The target is ATP synthase subunit delta from Eubacteriales.

Target sequence: MTQISNNYGLVLLESAILANEIEDTKKVIFDQPMLLEALKSPIVSLAEKEKIIDAVFPEGIRKFLKVVAVHHDFNKIQDIFAAYDKHRRKKEQEILATIYYVQKPDTREIEQIQETLAKRFHAQKVTIEWIEKKKLIGGFIIQVGDIEMDWSMEGRLRQLENKLTRR

Starting minibinder sequence: MSLAEAQRRLEALFRELRRSFDENDPARQRRVVRRIVRLARRFSETHDPREVAVLVFVAAHRFRKYARRRGGSGSDSAFSHIVREVA

Backbone model:
Amino acid sequence: MTQISNNYGLVLLESAILANEIEDTKKVIFDQPMLLEALKSPIVSLAEKEKIIDAVFPEGIRKFLKVVAVHHDFNKIQDIFAAYDKHRRKKEQEILATIYYVQKPDTREIEQIQETLAKRFHAQKVTIEWIEKKKLIGGFIIQVGDIEMDWSMEGRLRQLENKLTRR
Amino acid sequence: MSLAEAQRRLEALFRELRRSFDENDPARQRRVVRRIVRLARRFSETHDPREVAVLVFVAAHRFRKYARRRGGSGSDSAFSHIVREVA
Repeated sequence: MTQISNNYGLVLLESAILANEIEDTKKVIFDQPMLLEALKSPIVSLAEKEKIIDAVFPEGIRKFLKVVAVHHDFNKIQDIFAAYDKHRRKKEQEILATIYYVQKPDTREIEQIQETLAKRFHAQKVTIEWIEKKKLIGGFIIQVGDIEMDWSMEGRLRQLENKLTRR
Repeated sequence: MSLAEAQRRLEALFRELRRSFDENDPARQRRVVRRIVRLARRFSETHDPREVAVLVFVAAHRFRKYARRRGGSGSDSAFSHIVREVA
């Protein structure tokens, strides 16, 4: 990944361009390799490339794509999107945790849960969806993606019983 | 008319355009280009104009490459006309 592609990717990330417009653009380019060939081609004039861009791509990304065309950088478009995705994932290292509870924790406890989950999942932001589960004795059951963590009182007692009887 | 039928008709017109170019028949080339533009505009009324534009531009670019390998200058005019009128 070149410095030029990295800089384009940062411009995309910091732009007002909507994420769905960026994804739609990726799809058009991926699905239509001959369209990309036309945008890269030196026999297609800048004016023609700009008309193609206006006719084919979402409005919010058109100015960006015209800058790419002016600098003859469509040969880098895949690296540009890769750089955007890399920076976006780093910025948005966000996970969703679903937490089942009986008694909702106070602010300090919420912060401790978020810090623990951030460290475990290497995330910078933890968004919590709270779901009441009246059958819990106490504590929490936490789901992140396919992973379930049983931090309930019942689960802690079961773990202790397992350690005492485990062979 | 379905998008698949539109694509098939468009491909048939570009085959005719290629033949008119091979035969060095510029009047026929211009007539075929006008038919391509009319077809694209008609399909854009009943289909997503962006999808229609992609089909047309891809086929026009293939024709331009074909014609340039064979030394023709008329292909540049056809491509420019199609892009201008369909965009």

Every structure and every gain, loss or tie described here is computed rather than measured.

What happens to binding when the binder carries Phe79Leu? Predicted binding deteriorates sharply. In the starting design, which serves as the reference, Phe79 on helix 4 rests against target Val44 and Glu48. With leucine, no reliable complex emerges, suggesting that a smaller hydrophobic side chain cannot replace the ring.

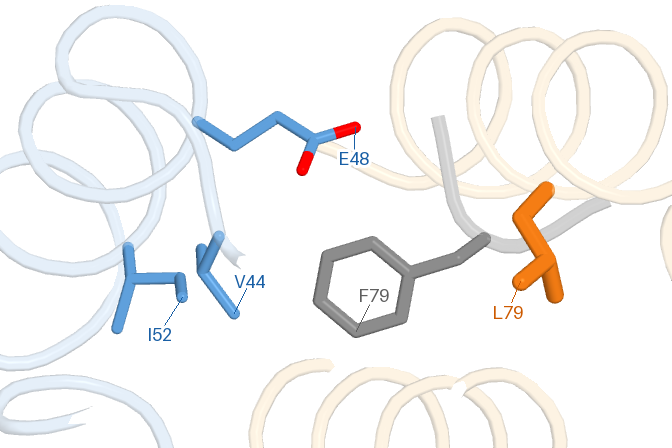
Phe79Leu is shown with the old side chain in gray, the new one in orange, and target Val44, Glu48 and Ile52 in blue. These views use one predicted model apiece and draw its polar contacts as dashes; some don't hold up in repeat predictions, and the text doesn't count them.

Would Arg50Tyr be preferred over the reference for engaging the target? No, the reference is predicted to bind far better. Arg50, on binder helix 3, lies against target Val56. Swapping its flexible, charged chain for a rigid ring leaves the binder's placement uncertain.

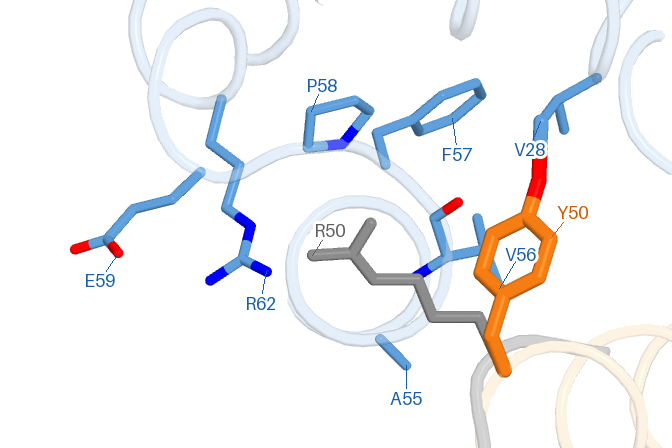
Arg50Tyr is shown with target residues including Ala55, Val56 and Arg62.

Does Arg18Ile improve the fit to the target? No, predicted binding is essentially unchanged, and the edit is dropped. Neither residue at this helix 1 position keeps contact with the target. Elsewhere, gains and losses may cancel: binder Phe57, for example, trades target Ala55 and Val56 for Leu35 and Ala38.

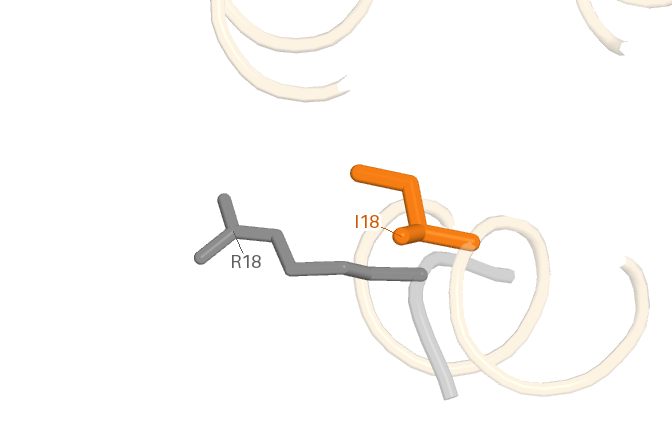
Arg18Ile is shown with the old binder laid onto the new pose and no target residue close enough to draw.

How would you summarise the effect of Arg64Ala? Modelled binding is about level, so the reference stays. Arg64 on binder helix 3 touches target Ile43, hydrogen-bonds to its backbone and forms a salt bridge with target Glu48. Alanine only grazes Ile43, but binder His61 gains a hydrogen bond to target Ser41 and packing against Ser41 and Ile43, which may compensate.

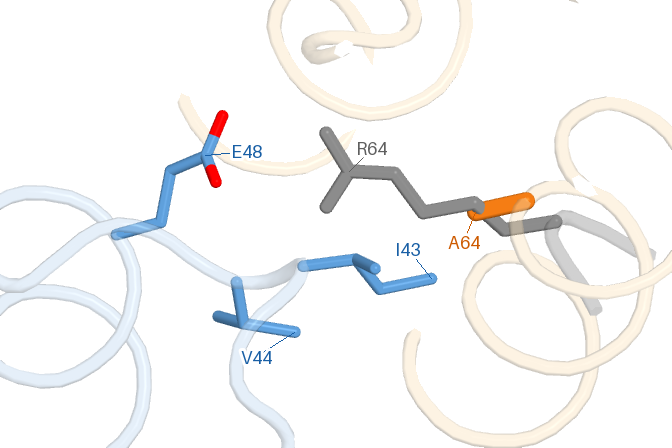
Arg64Ala is shown beside target Ile43, Val44 and Glu48.

Would you agree that Phe79Pro makes a better binder than the reference? No, it is predicted to bind far worse. The ring that meets target Val44 and Glu48 is gone, and the design has no dependable docking position. Proline also lacks a backbone amide hydrogen and may disturb helix 4.

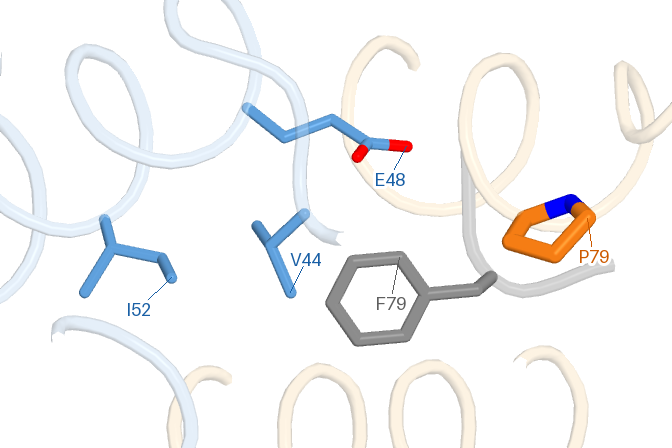
Phe79Pro is shown beside target Val44, Glu48 and Ile52.

Hypothetically, would Val83Tyr make binding worse or better? Much worse, by prediction. Val83 on binder helix 4 sits against target Glu48 and Lys51, whereas the tyrosine design cannot be placed with confidence. A space that suits compact valine may be too tight for a phenol ring.

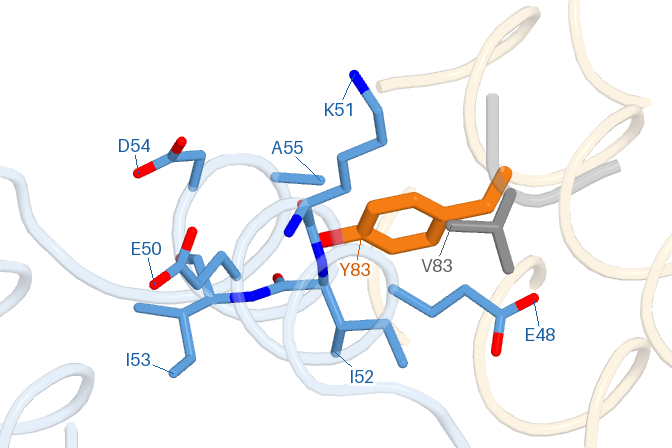
Val83Tyr is laid onto the earlier design's pose, near target residues including Glu48, Lys51 and Ile52.

What happens to binding with Arg64His? It is predicted to improve, and this design becomes the reference. Histidine keeps the packing and backbone hydrogen bond with target Ile43 while giving up the salt bridge to target Glu48. Binder His61 gains a hydrogen bond to target Ser41, and binder Lys65 now touches Ile43. Read alongside the alanine design, this suggests that the salt bridge is dispensable and that a shorter residue helps if it still holds the target's loop.

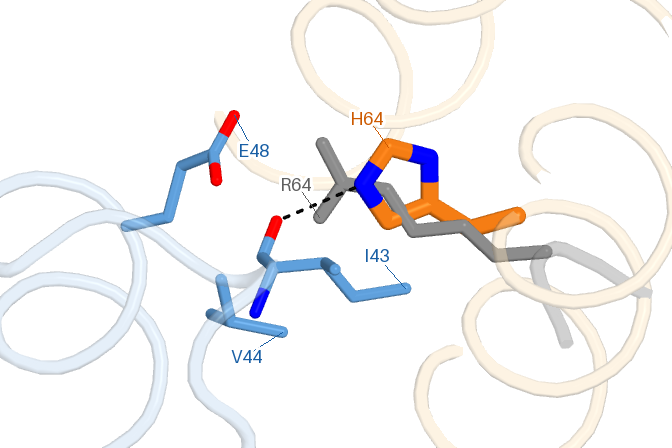
Arg64His is shown beside target Ile43, Val44 and Glu48.

Would adding Arg62Trp be preferred over keeping the reference? No, the reference is expected to bind far better. Binder Arg62 on helix 3 only brushes target Met34, yet tryptophan leaves no trustworthy model of the complex. So faint a contact does not explain the loss.

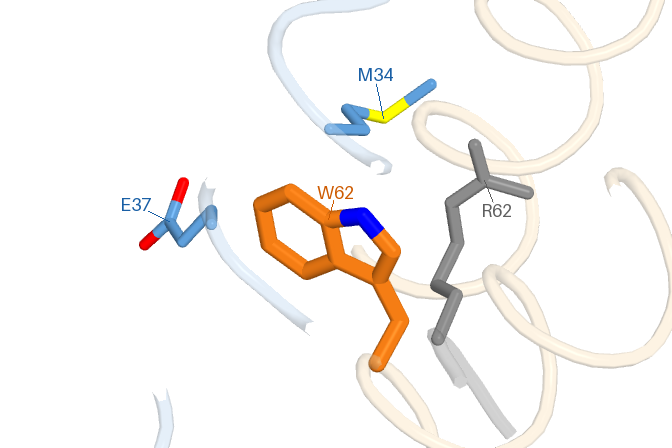
The binder's Arg62Trp edit is shown beside target Met34 and Glu37.

Does Phe57Tyr improve complementarity at the interface? No, computed binding worsens greatly. Binder Phe57 on helix 3 covers a nonpolar patch formed by target Ile52, Ala55 and Val56. Tyrosine adds only a hydroxyl, but the docking becomes uncertain, perhaps because the patch offers that group neither room nor a polar partner.

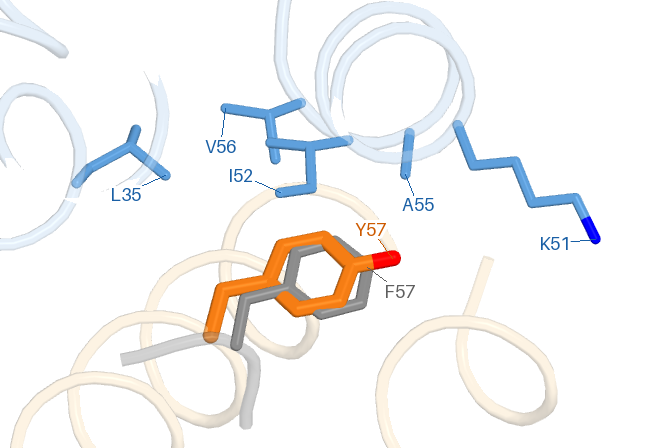
The binder's Phe57Tyr edit is shown with target Leu35, Lys51, Ile52, Ala55 and Val56.

What, in brief, is the consequence of Phe57Met? Greatly reduced binding is predicted. Methionine is hydrophobic like the target's Ile52, Ala55 and Val56 patch, but it yields no convincing bound arrangement. Together with tyrosine, it suggests a need for phenylalanine's particular flat, nonpolar shape.

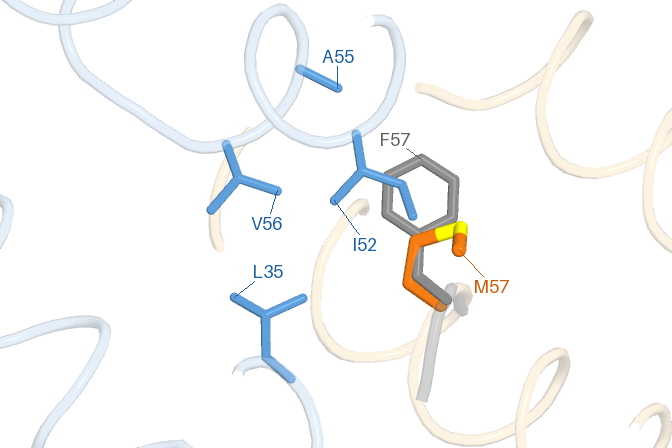
Phe57Met is laid onto the earlier design's pose, beside target Leu35, Ile52, Ala55 and Val56.

Is it fair to claim that Arg50Gln outperforms the reference? No, its predicted binding is far weaker. In the reference, binder Arg50 touches target Val56 and lies near the like charge of target Arg62. Neutral glutamine would remove any repulsion, yet the design has no well-defined place on the target. Arginine apparently contributes more than that repulsion costs.

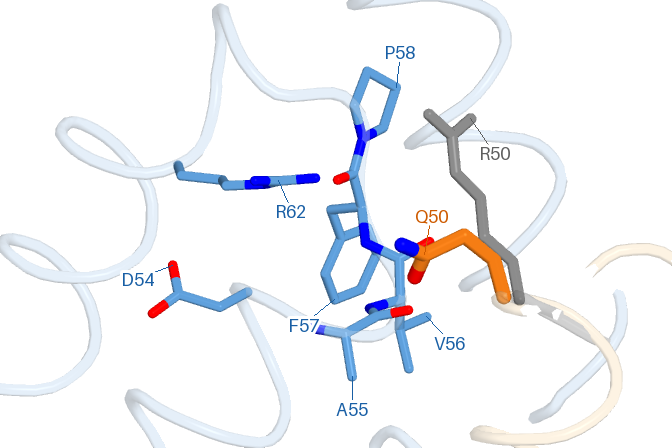
Arg50Gln is laid onto the earlier design's pose, near target residues including Val56, Pro58 and Arg62.

Would Arg50Phe weaken or strengthen binding? It is expected to weaken it greatly. Phenylalanine could in principle replace arginine's contact with nonpolar target Val56, but the modelled complex is unreliable. Hydrophobicity alone seems insufficient here.

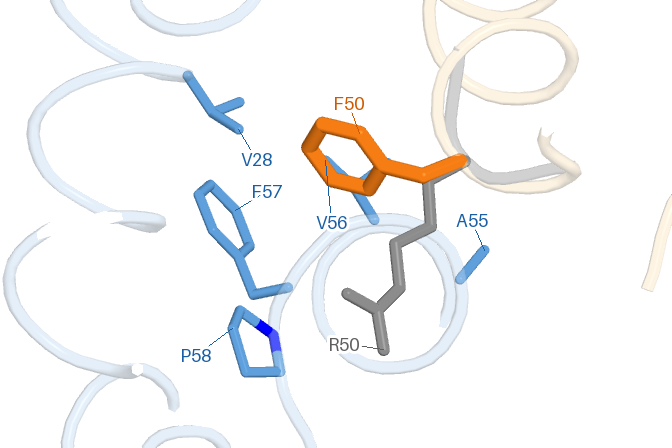
Arg50Phe is laid onto the earlier design's pose, near target residues including Ala55, Val56 and Pro58.

What happens when the binder carries Arg68His? Predicted binding improves, making Arg64His+Arg68His the reference. Both residues at this helix 3 position lean on target Ile43, so the contacts do not explain the gain. A compact, mostly neutral ring may simply suit that hydrophobic side chain better than a long, charged one does.

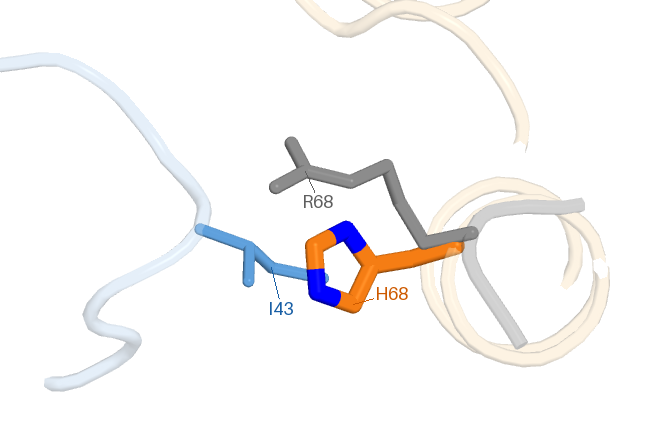
Arg68His is shown beside target Ile43.

Would Ala87Trp be chosen over the reference? No, the reference binds better in the prediction. Ala87, at the binder's C-terminus, touches target Lys51. Tryptophan meets target Ala55 instead, and binder Arg50 gains a hydrogen bond to the backbone of target Val56. These additions apparently do not repay the lost contact or the cost of accommodating a bulky ring.

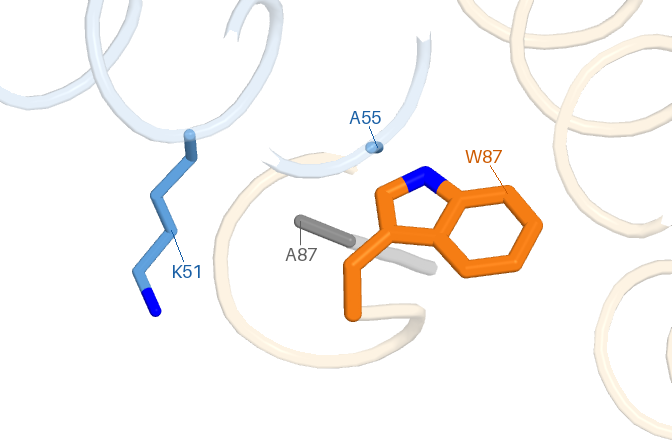
Ala87Trp is shown beside target Lys51 and Ala55.

Does Arg50Met give a better match to the target? No, modelled binding falls steeply. Methionine is long and flexible, like the arginine that meets target Val56, yet no credible docking results. Tyrosine, glutamine, phenylalanine and methionine all lack the charged guanidinium group, which may therefore matter, though the contacts do not show why.

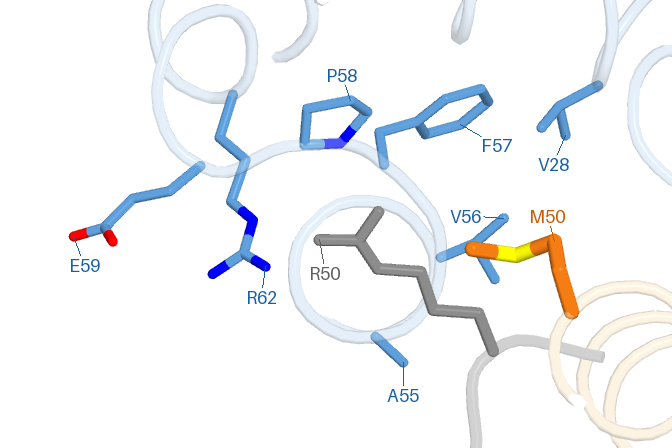
Arg50Met is shown with target residues including Val56, Glu59 and Arg62.

How would you sum up Phe79His? Predicted binding is much reduced. Histidine keeps a ring at the position facing target Val44 and Glu48, but the binder's location becomes doubtful. Taken with leucine and proline, this suggests that the site needs both the size and the nonpolar face of phenylalanine.

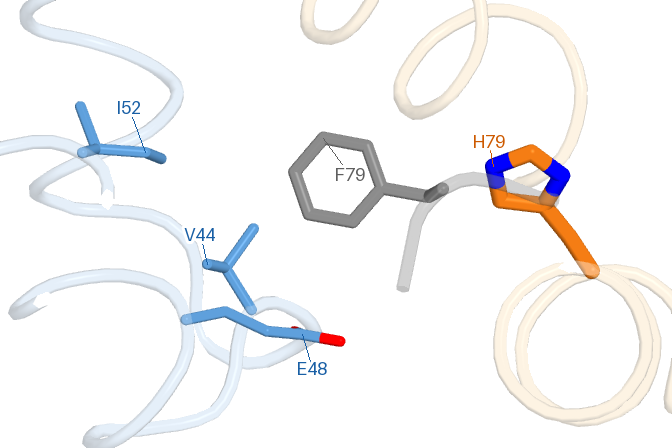
Phe79His is laid onto the earlier design's pose, beside target Val44, Glu48 and Ile52.

Would you agree that His61Phe makes a better binder than the reference? Yes, it is predicted to bind better, and the edit is kept. His61 on binder helix 3 touches target Ala38 and Ser41 and hydrogen-bonds to the serine. Phenylalanine loses that bond but retains both neighbours and also reaches target Met34, Glu37, Ile43 and Val44. Broader, largely nonpolar packing across the target's helix and loop probably outweighs the lost bond.

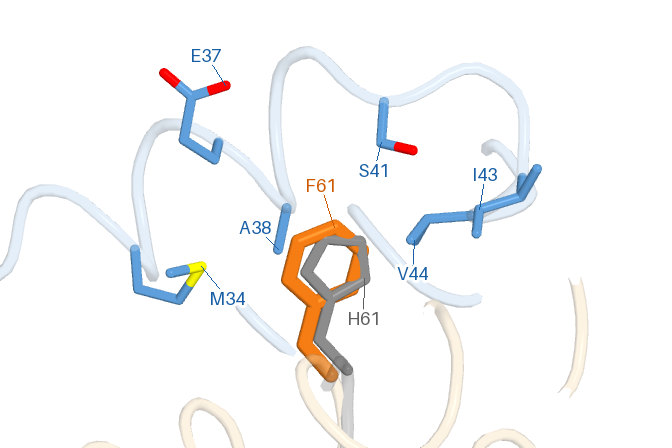
His61Phe is shown with target Met34, Glu37, Ala38, Ser41, Ile43 and Val44.

The best design overall is His61Phe+Arg64His+Arg68His. It has a confidently modelled interface and is predicted to bind far better than the starting design.

Final sequence: MSLAEAQRRLEALFRELRRSFDENDPARQRRVVRRIVRLARRFSETHDPREVAVLVFVAAFRFHKYAHRRGGSGSDSAFSHIVREVA

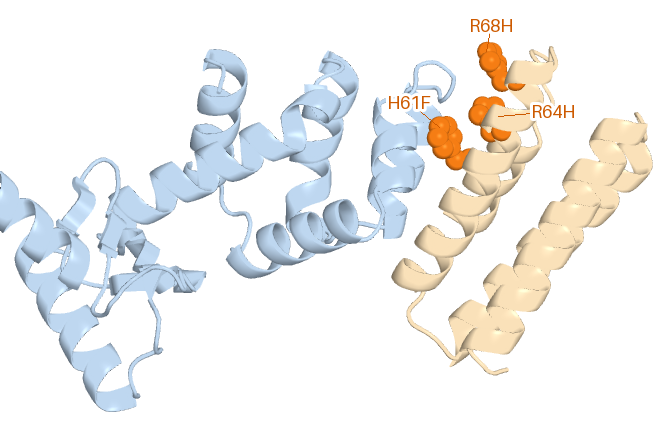
The whole final complex is shown with the target in pale blue, the binder in pale orange and the side chains that differ from the start as orange spheres.

Against this target, the predictions favor a largely nonpolar face on binder helices 3 and 4, built around phenylalanines. Binder Phe57 covers target Ile52, Ala55 and Val56, binder Phe61 spans the surface from target Met34 to Val44, and binder Phe79 meets target Val44 and Glu48. Beside the target's Ile43 loop, histidine is preferred to arginine at binder positions 64 and 68, with His64 keeping a hydrogen bond to the target backbone.

The predictions also favor retaining binder Arg50, despite the nearby positive charge, and the small side chains of Val83 and Ala87. Binder Val54 and Val58 add packing, and binder Ser80 hydrogen-bonds to target Glu48, though no edit tests these three. The binder changes to avoid are replacing Phe57 or Phe79, even with similar residues, making position 50 neutral, and placing bulky aromatic rings at positions 62, 83 or 87.